# Editing a nanobody against a bacterial acyltransferase

Target, a bacterial acyltransferase: MKCATGGGRRAGKDVYKTIHIKEKCWIGAEVLILPGVTIGKGCVVAAGAIVTTDVEENTMVAGVPARIIKRLPVL

Starting nanobody (VHH), numbered sequentially along the chain: QVKLQQSGGGLVQPGGSLRLSCAASESVSLFYEMGWYRQAPGNQRELVATIDPLENVEYADSVKGRFTISRDNAKNTVYLQMNNLEPGDTAVYYCNLRVYGYFGRVYDYWGQGTQVTVSS

Modelled complex:
Amino acid sequence: MKCATGGGRRAGKDVYKTIHIKEKCWIGAEVLILPGVTIGKGCVVAAGAIVTTDVEENTMVAGVPARIIKRLPVL
Amino acid sequence: QVKLQQSGGGLVQPGGSLRLSCAASESVSLFYEMGWYRQAPGNQRELVATIDPLENVEYADSVKGRFTISRDNAKNTVYLQMNNLEPGDTAVYYCNLRVYGYFGRVYDYWGQGTQVTVSS
């Protein structure tokens, strides 16, 4: 379990990381994104994907665990 | 199952214009790409243009600046406006719907094809 900035409550018992989803993304149904992951601008996360690592901008990922299946056009 | 109904096409002189349309029988809730491929006699089917729900478009180099793809979401329909047509554009044009499903599965649906002929 990784620390998201918790503001000093309950001395380290609950450690959370944020999830960042940048603009112009498509997030499919039933997607699960682990704490601390950033999904870059213009990404597509296919339905049912489990995203365990950062997704580079303009990328389509799918599967369990999610992997790159296609590069998308820039802009 | 999703079916694609194409319309448009025909015979036109060089420099002329045509508009193709392709209607899907139902809306798709999964991410998808929709557009056209074409096949001339003796050649492999090649990409012409695609568009997706995020409005990302892709064109073959040979048609950039002359062809424009667009969507009408309310009608589940895509259009290909083909301007300044050349004899090299002569082909059967196939509408394609590519659906990105669970587990990275990809499903392709094809229209029946429509002939475009550019001749003087």
């Amino acid at each position: 379990m990784k620390c998201a900035t918790g503001g000093g409550r309950r001395a380290g018992k609950d450690v959370y990381k944020t999830i960042h989803i940048k603009e112009k993304c498509w997030i499919g149904a039933e997607v699960l994104i682990l704490p601390g992951v950033t999904i870059g601008k213009g990404c597509v996360v296919a339905a049912g994907a489990i995203v365990t690592t950062d997704v580079e901008e303009n990328t389509m990922v799918a599967g369990v665990p999610a992997r790159i299946i296609k590069r998308l056009p820039v802009l | 199952q999703v079916k694609l109904q194409q319309s448009g096409g025909g015979l036109v002189q060089p420099g002329g214009s045509l508009r193709l349309s392709c209607a899907a029988s139902e809306s798709v809730s999964l991410f998808y790409e929709m557009g056209w491929y074409r096949q001339a006699p003796g050649n492999q089917r090649e990409l012409v243009a695609t568009i997706d729900p995020l409005e990302n478009v892709e064109y073959a180099d040979s048609v950039k600046g002359r062809f424009t793809i667009s969507r009408d979401n309310a009608k589940n329909t895509v259009y290909l406006q083909m301007n300044n047509l050349e004899p090299g554009d002569t082909a059967v044009y196939y509408c394609n719907l590519r659906v990105y499903g669970y587990f990275g599965r990809v499903y392709d649906y094809w229209g029946q094809g429509t002939q475009v002929t550019v001749s003087s």

All structures and outcomes described here were computed, not measured.

## 1. Mutant F31G/G101V

F31G/G101V, applied to the starting nanobody, yielded a far looser predicted binder. In CDR1, Phe31 had rested against the target's Trp26, Val44 and Met60, while Gly101 in CDR3 had only grazed its Ala46 and Ala47. The mutant could not be placed reliably on the target. Removing an aromatic ring from a hydrophobic patch was a plausible cause, although Val101 may have contributed.

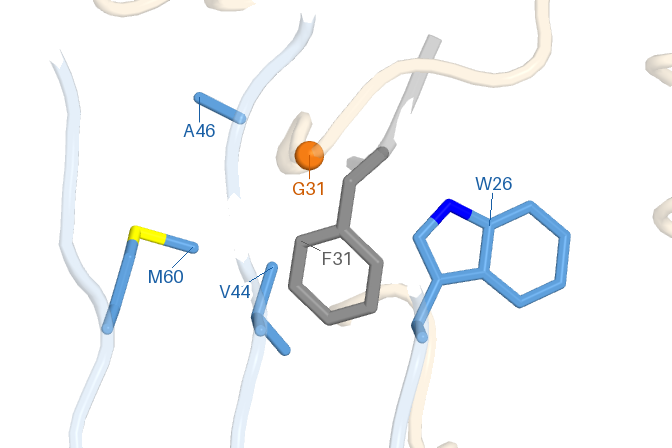
F31G near the target's Trp26, Val44, Ala46 and Met60, with the old side chain in gray, the new in orange and target residues in blue. Only one of the repeated predictions is pictured each time, with dashes for its possible hydrogen bonds; the discussion ignores those that don't recur across predictions.

## 2. Mutant F31L/P53S

By the model's reckoning, F31L/P53S was a much weaker binder than the current lead, still the starting design. Again, no trustworthy complex emerged. Both Phe31 and Pro53, in CDR2, had lain against the target's Trp26. Leucine lacks phenylalanine's flat face, and serine is more polar and flexible than proline, so either edit could have undermined that contact.

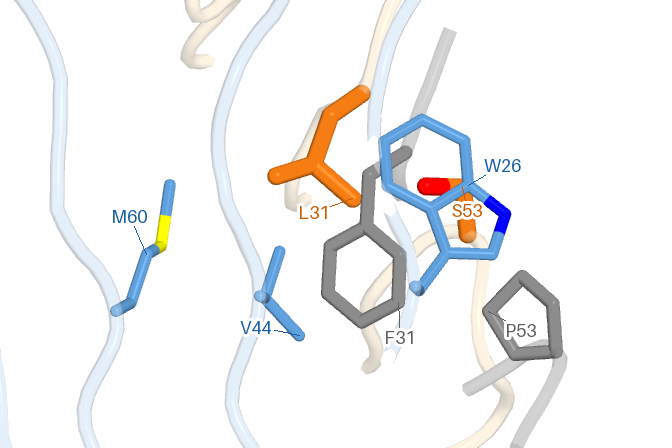
F31L/P53S beside the target's Trp26, Val44 and Met60.

## 3. Mutant Y102L/F103Y

Y102L/F103Y left the nanobody binding less tightly in the prediction. Tyr102 in CDR3 had hydrogen-bonded to the target's Glu30 and lain against that residue, Ala47 and Gly48, whereas leucine reached only Ala47. Tyr103 kept phenylalanine's contact with the target's Val64. A new salt bridge from the binder's Glu58 to the target's Lys70 apparently did not make up the loss.

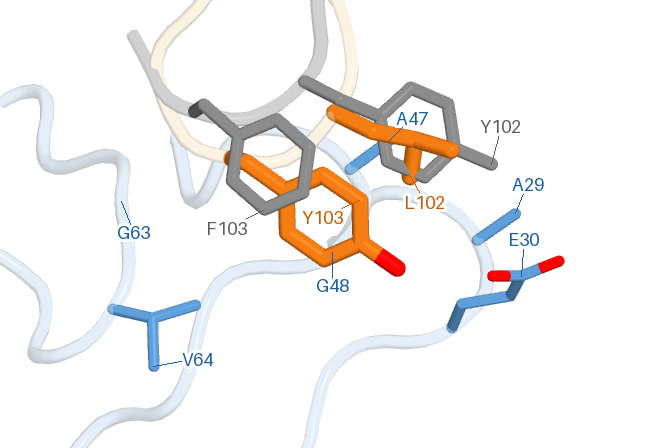
Y102L/F103Y among the target's Glu30, Ala47, Gly48 and Val64.

## 4. Mutant G101D

G101D was predicted to make the nanobody bind worse. Glycine had brushed the target's Ala46 and Ala47, and aspartate brushed only Ala46. Elsewhere, the binder's Tyr100 gained packing against the target's Lys70, and Tyr102 formed a main-chain hydrogen bond with its Gly63. However, Pro53 lost its packing against the target's Trp26, as did Tyr102 against Glu30. A charge beside this nonpolar surface may have shifted the loops.

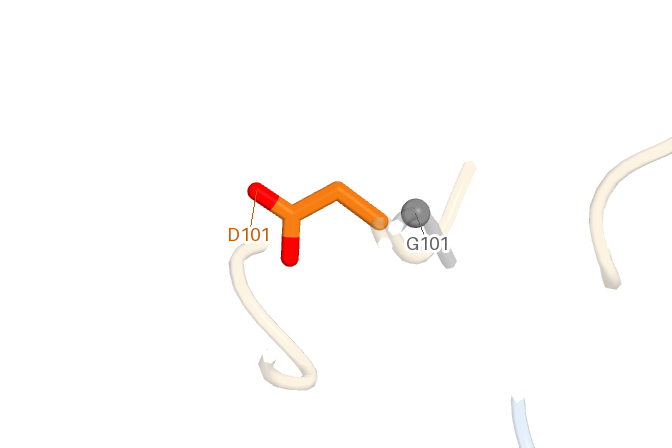
G101D, with no target residue near enough to be drawn.

## 5. Mutant N56L

The binder was changed by N56L, with essentially no net effect on predicted binding. Asn56 in CDR2 had touched the target's Pro73, and leucine extended that contact to Leu75. The extra hydrophobic contact was evidently too little to matter, and the edit was not kept.

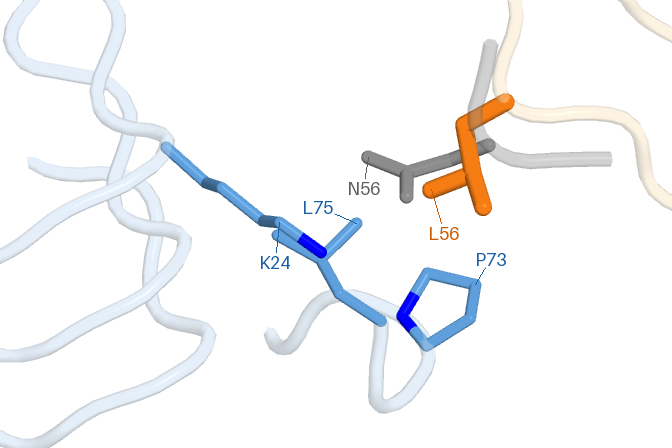
N56L beside the target's Lys24, Pro73 and Leu75.

## 6. Mutant G101L/F103L

G101L/F103L yielded a predicted binder about equivalent to the current lead. Leu101 merely skimmed the target's Ala46. Leu103 gave up phenylalanine's contact with the target's Val64, settled against Gly48 and Gly63, and made a main-chain hydrogen bond with Ala47. This part of CDR3 seemed able to trade one set of contacts for another. Neither edit was retained.

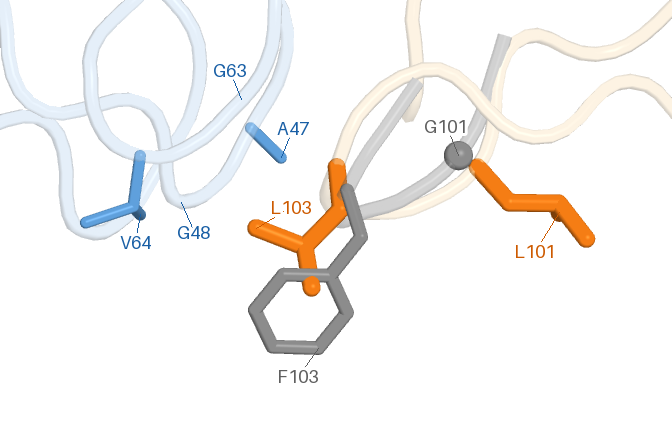
G101L/F103L near the target's Ala47, Gly48, Gly63 and Val64.

## 7. Mutant V57I/G104A

The V57I/G104A mutant was computed to be a stronger binder than the current lead. In CDR2, Ile57 stayed at the fringe of the target's Pro73, as valine had. In CDR3, Gly104 had only grazed the target's Ala62 and Gly63, but alanine's methyl group sat firmly against Ala62. Filling a small gap was the likelier explanation, though neither edit was tested alone. Both were carried forward in the new lead.

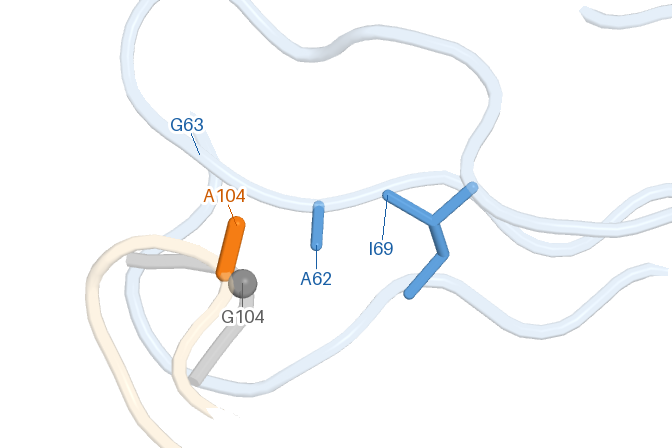
G104A facing the target's Ala62, Gly63 and Ile69.

## 8. Mutant S29E

In the model, S29E left the nanobody binding about as tightly as the current lead. Serine and glutamate at this CDR1 position both made only glancing contact with the target's Trp26. The added charge found no partner, consistent with a peripheral site, and was not kept.

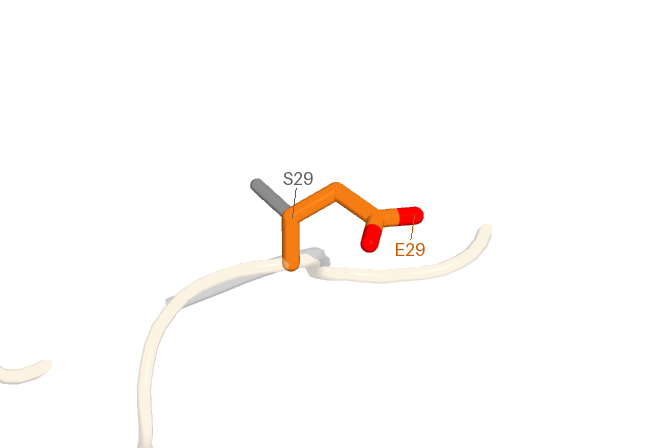
S29E, with no target residue within drawing range.

## 9. Mutant E33W

E33W made predicted binding far worse. Glu33 in CDR1 had formed a salt bridge with the target's Lys70. Tryptophan lay against Lys70, Leu72 and Pro73 but could not pair with the lysine's charge, and the binder's Ala104 lost its contact with the target's Ala62. The bulky ring may have displaced the binder as well as removing the ion pair.

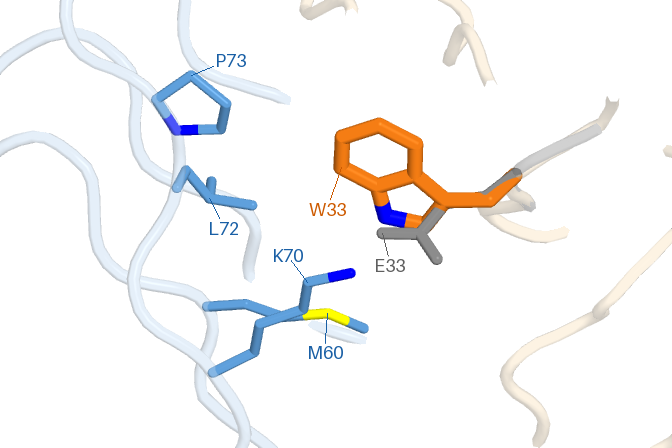
E33W among the target's Met60, Lys70, Leu72 and Pro73.

## 10. Mutant Y100M

The edit Y100M brought a large impairment of predicted binding. Tyr100 in CDR3 had rested on Met60 and Ile69, both in strands of the target. Methionine left them and touched the target's Ala46 instead. A slender, flexible side chain apparently could not cover this hydrophobic surface as the broad ring had.

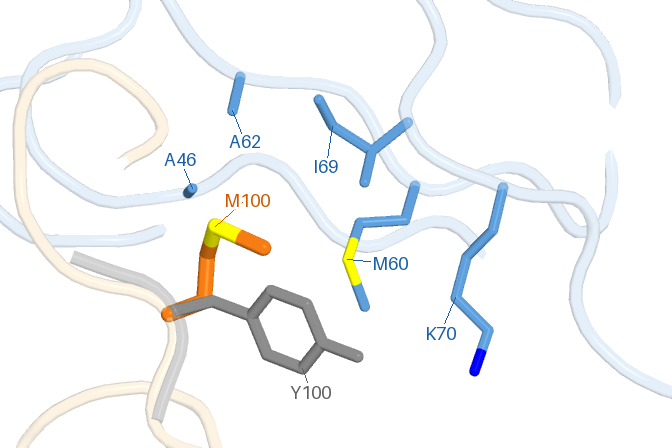
Y100M near the target's Ala46, Met60 and Ile69.

## 11. Mutant L30E/Y102A

L30E/Y102A yielded a looser predicted binder. Leu30 in CDR1 had lightly touched the target's Trp26 and Ala47, and its glutamate replacement brushed only Trp26. Ala102 retained just a trace of contact with the target's Ala47, losing tyrosine's packing and its hydrogen bond to the target's Glu30. That loss looked like the larger one, but the edits were not separated.

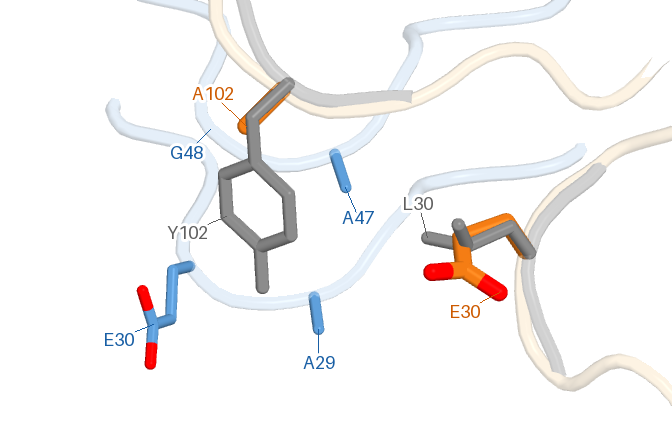
L30E/Y102A near the target's Ala29, Glu30, Ala47 and Gly48.

## 12. Mutant A104M

By the model's reckoning, A104M was a weaker binder than the current lead. Methionine kept alanine's contact with the target's Ala62 and added Gly63, so the contacts alone did not explain the decline. The space may have suited a methyl group better than a long side chain.

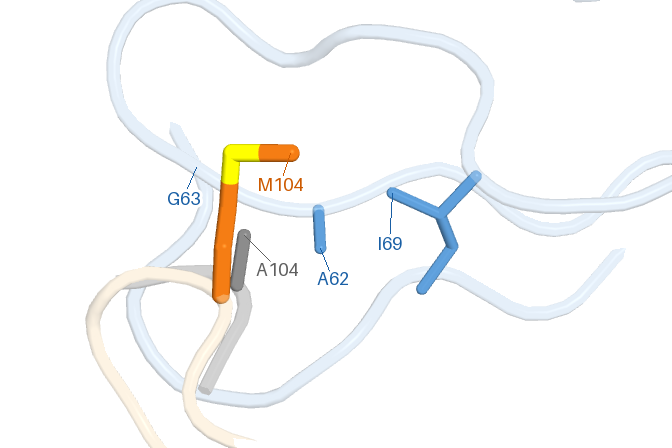
A104M against the target's Ala62, Gly63 and Ile69.

## 13. Mutant L54I/Y102L

L54I/Y102L was expected to leave the nanobody binding much less tightly. In the current lead, Leu54 of CDR2 touched the target's Cys25 and Trp26, whereas isoleucine, which branches nearer the backbone, reached only Trp26. Leu102 again kept the target's Ala47 while losing Glu30 and Gly48. The mutant thus gave up contacts in both CDR2 and CDR3.

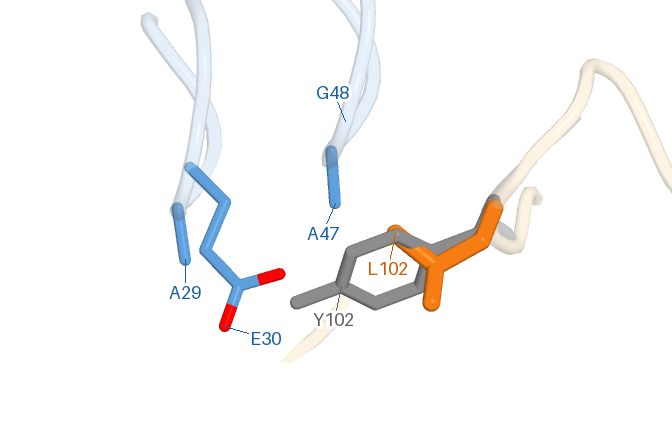
Y102L beside the target's Glu30, Ala47 and Gly48.

## 14. Mutant G101S

G101S made the nanobody bind much the same in the prediction. Serine, like glycine, only skirted the target's Ala46 and Ala47. A small, neutral side chain seemed to be tolerated without adding anything, and Gly101 stayed.

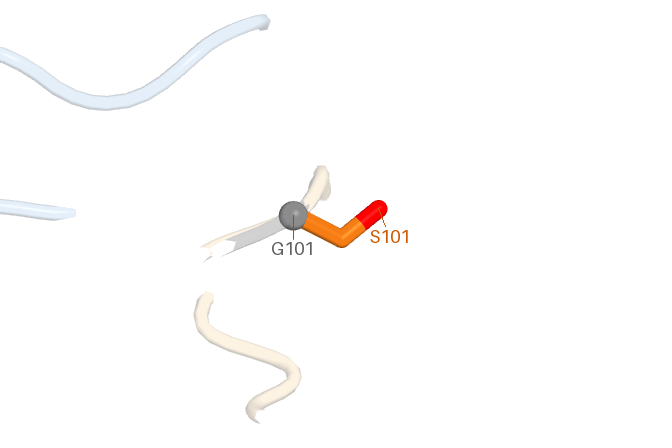
G101S, with no target residue close enough to appear.

## 15. Mutant Y102L

The binder was changed by Y102L alone, and predicted binding was impaired. Leucine still met the target's Ala47, but it missed Gly48 and Glu30 and had no hydroxyl to donate to the carboxylate. This isolated the value of the tyrosine. Because L54I/Y102L had fared worse still against the same lead, L54I probably carried a cost of its own.

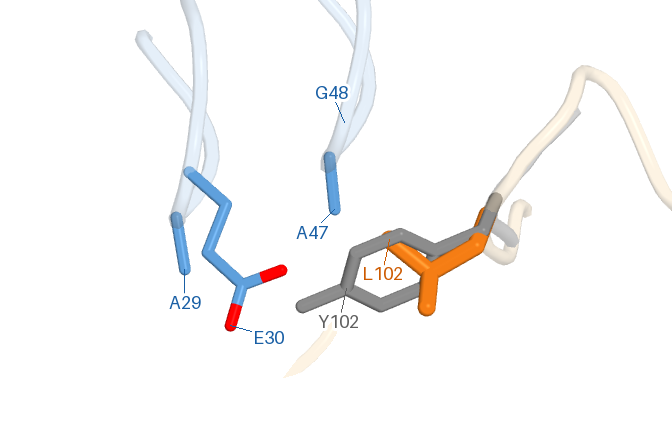
Y102L near the target's Ala29, Glu30, Ala47 and Gly48.

## 16. Mutant P53M/G101L

P53M/G101L yielded a looser predicted binder than the current lead. Met53 preserved proline's contact with the target's Trp26, and Leu101 brushed its Ala47, so the contacts offered little explanation. Proline's rigidity may have helped shape CDR2. G101L had been tolerated alongside F103L, but its share here remained uncertain.

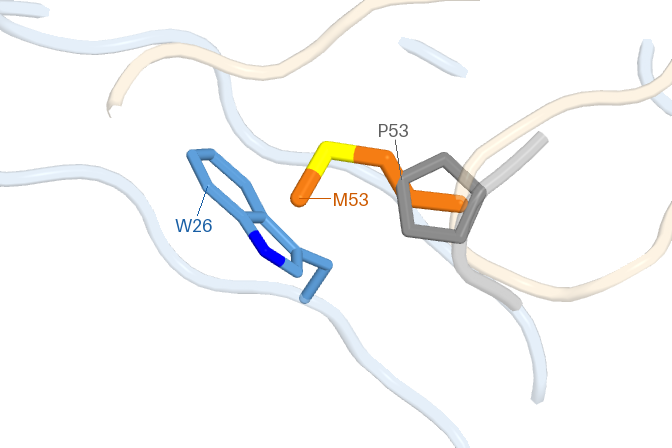
P53M beside the target's Trp26.

## 17. Mutant N56R

The N56R mutant was computed to be a stronger binder than the current lead. Asparagine had touched only the target's Pro73. Arginine lay along Leu72, Pro73 and Leu75 and hydrogen-bonded to the backbone of the target's Gly42 and Pro73, although the binder's Tyr100 lost contact with the target's Ile69. Since leucine here had brought no gain, the benefit plausibly came from arginine's longer reach and its hydrogen-bond donors. The edit was kept.

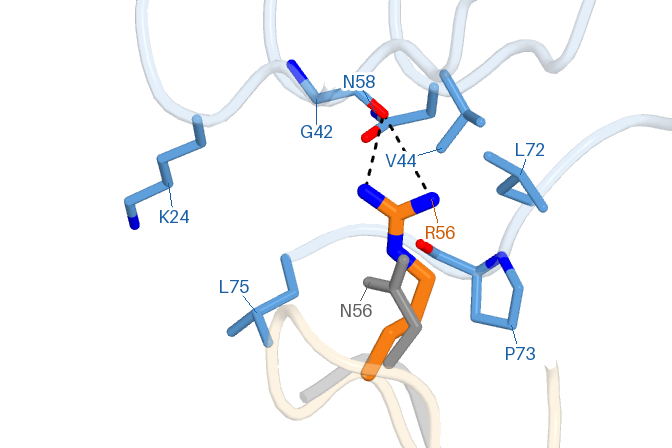
N56R among the target's Gly42, Leu72, Pro73 and Leu75.

## The resulting design

The best design, N56R/V57I/G104A, had a confidently modelled interface and was predicted to bind far better than the starting nanobody.

Its sequence was: QVKLQQSGGGLVQPGGSLRLSCAASESVSLFYEMGWYRQAPGNQRELVATIDPLERIEYADSVKGRFTISRDNAKNTVYLQMNNLEPGDTAVYYCNLRVYGYFARVYDYWGQGTQVTVSS

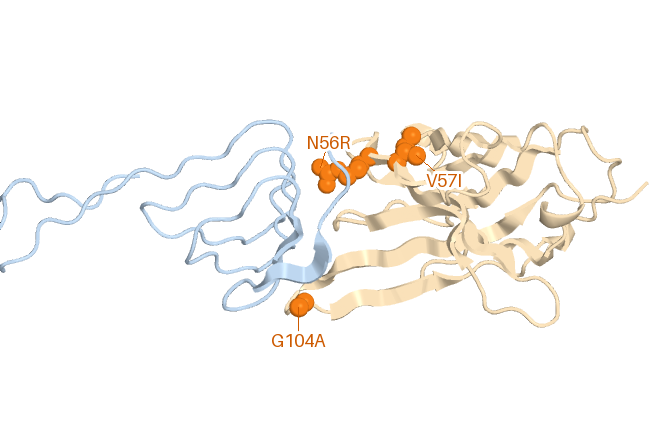
The whole final complex, with the target pale blue, the binder pale orange and the side chains that differ from the start as orange spheres.

## What this target wants from a binder

The predictions favored aromatic side chains on the target's nonpolar surfaces: Tyr100 on its Met60, and Tyr102 across its Ala47 and Gly48 with a hydrogen bond to its Glu30. They also supported keeping Phe31, Pro53 and Leu54 around the target's Trp26, although these were changed only in paired edits.

Polar groups were favored where they had partners, with the binder's Glu33 opposite the target's Lys70, and Arg56 reaching the backbone of its Gly42 and Pro73. At binder position 104, alanine, introduced together with Ile57, suited the target's Ala62. Positions 29 and 103 appeared more forgiving, and position 101 accepted serine.

The predictions argued against replacing the interface rings with aliphatic side chains, trading the salt bridge for bulk, placing aspartate at position 101 or lengthening residue 104 to methionine. Touching more of the target was not enough by itself to improve predicted binding.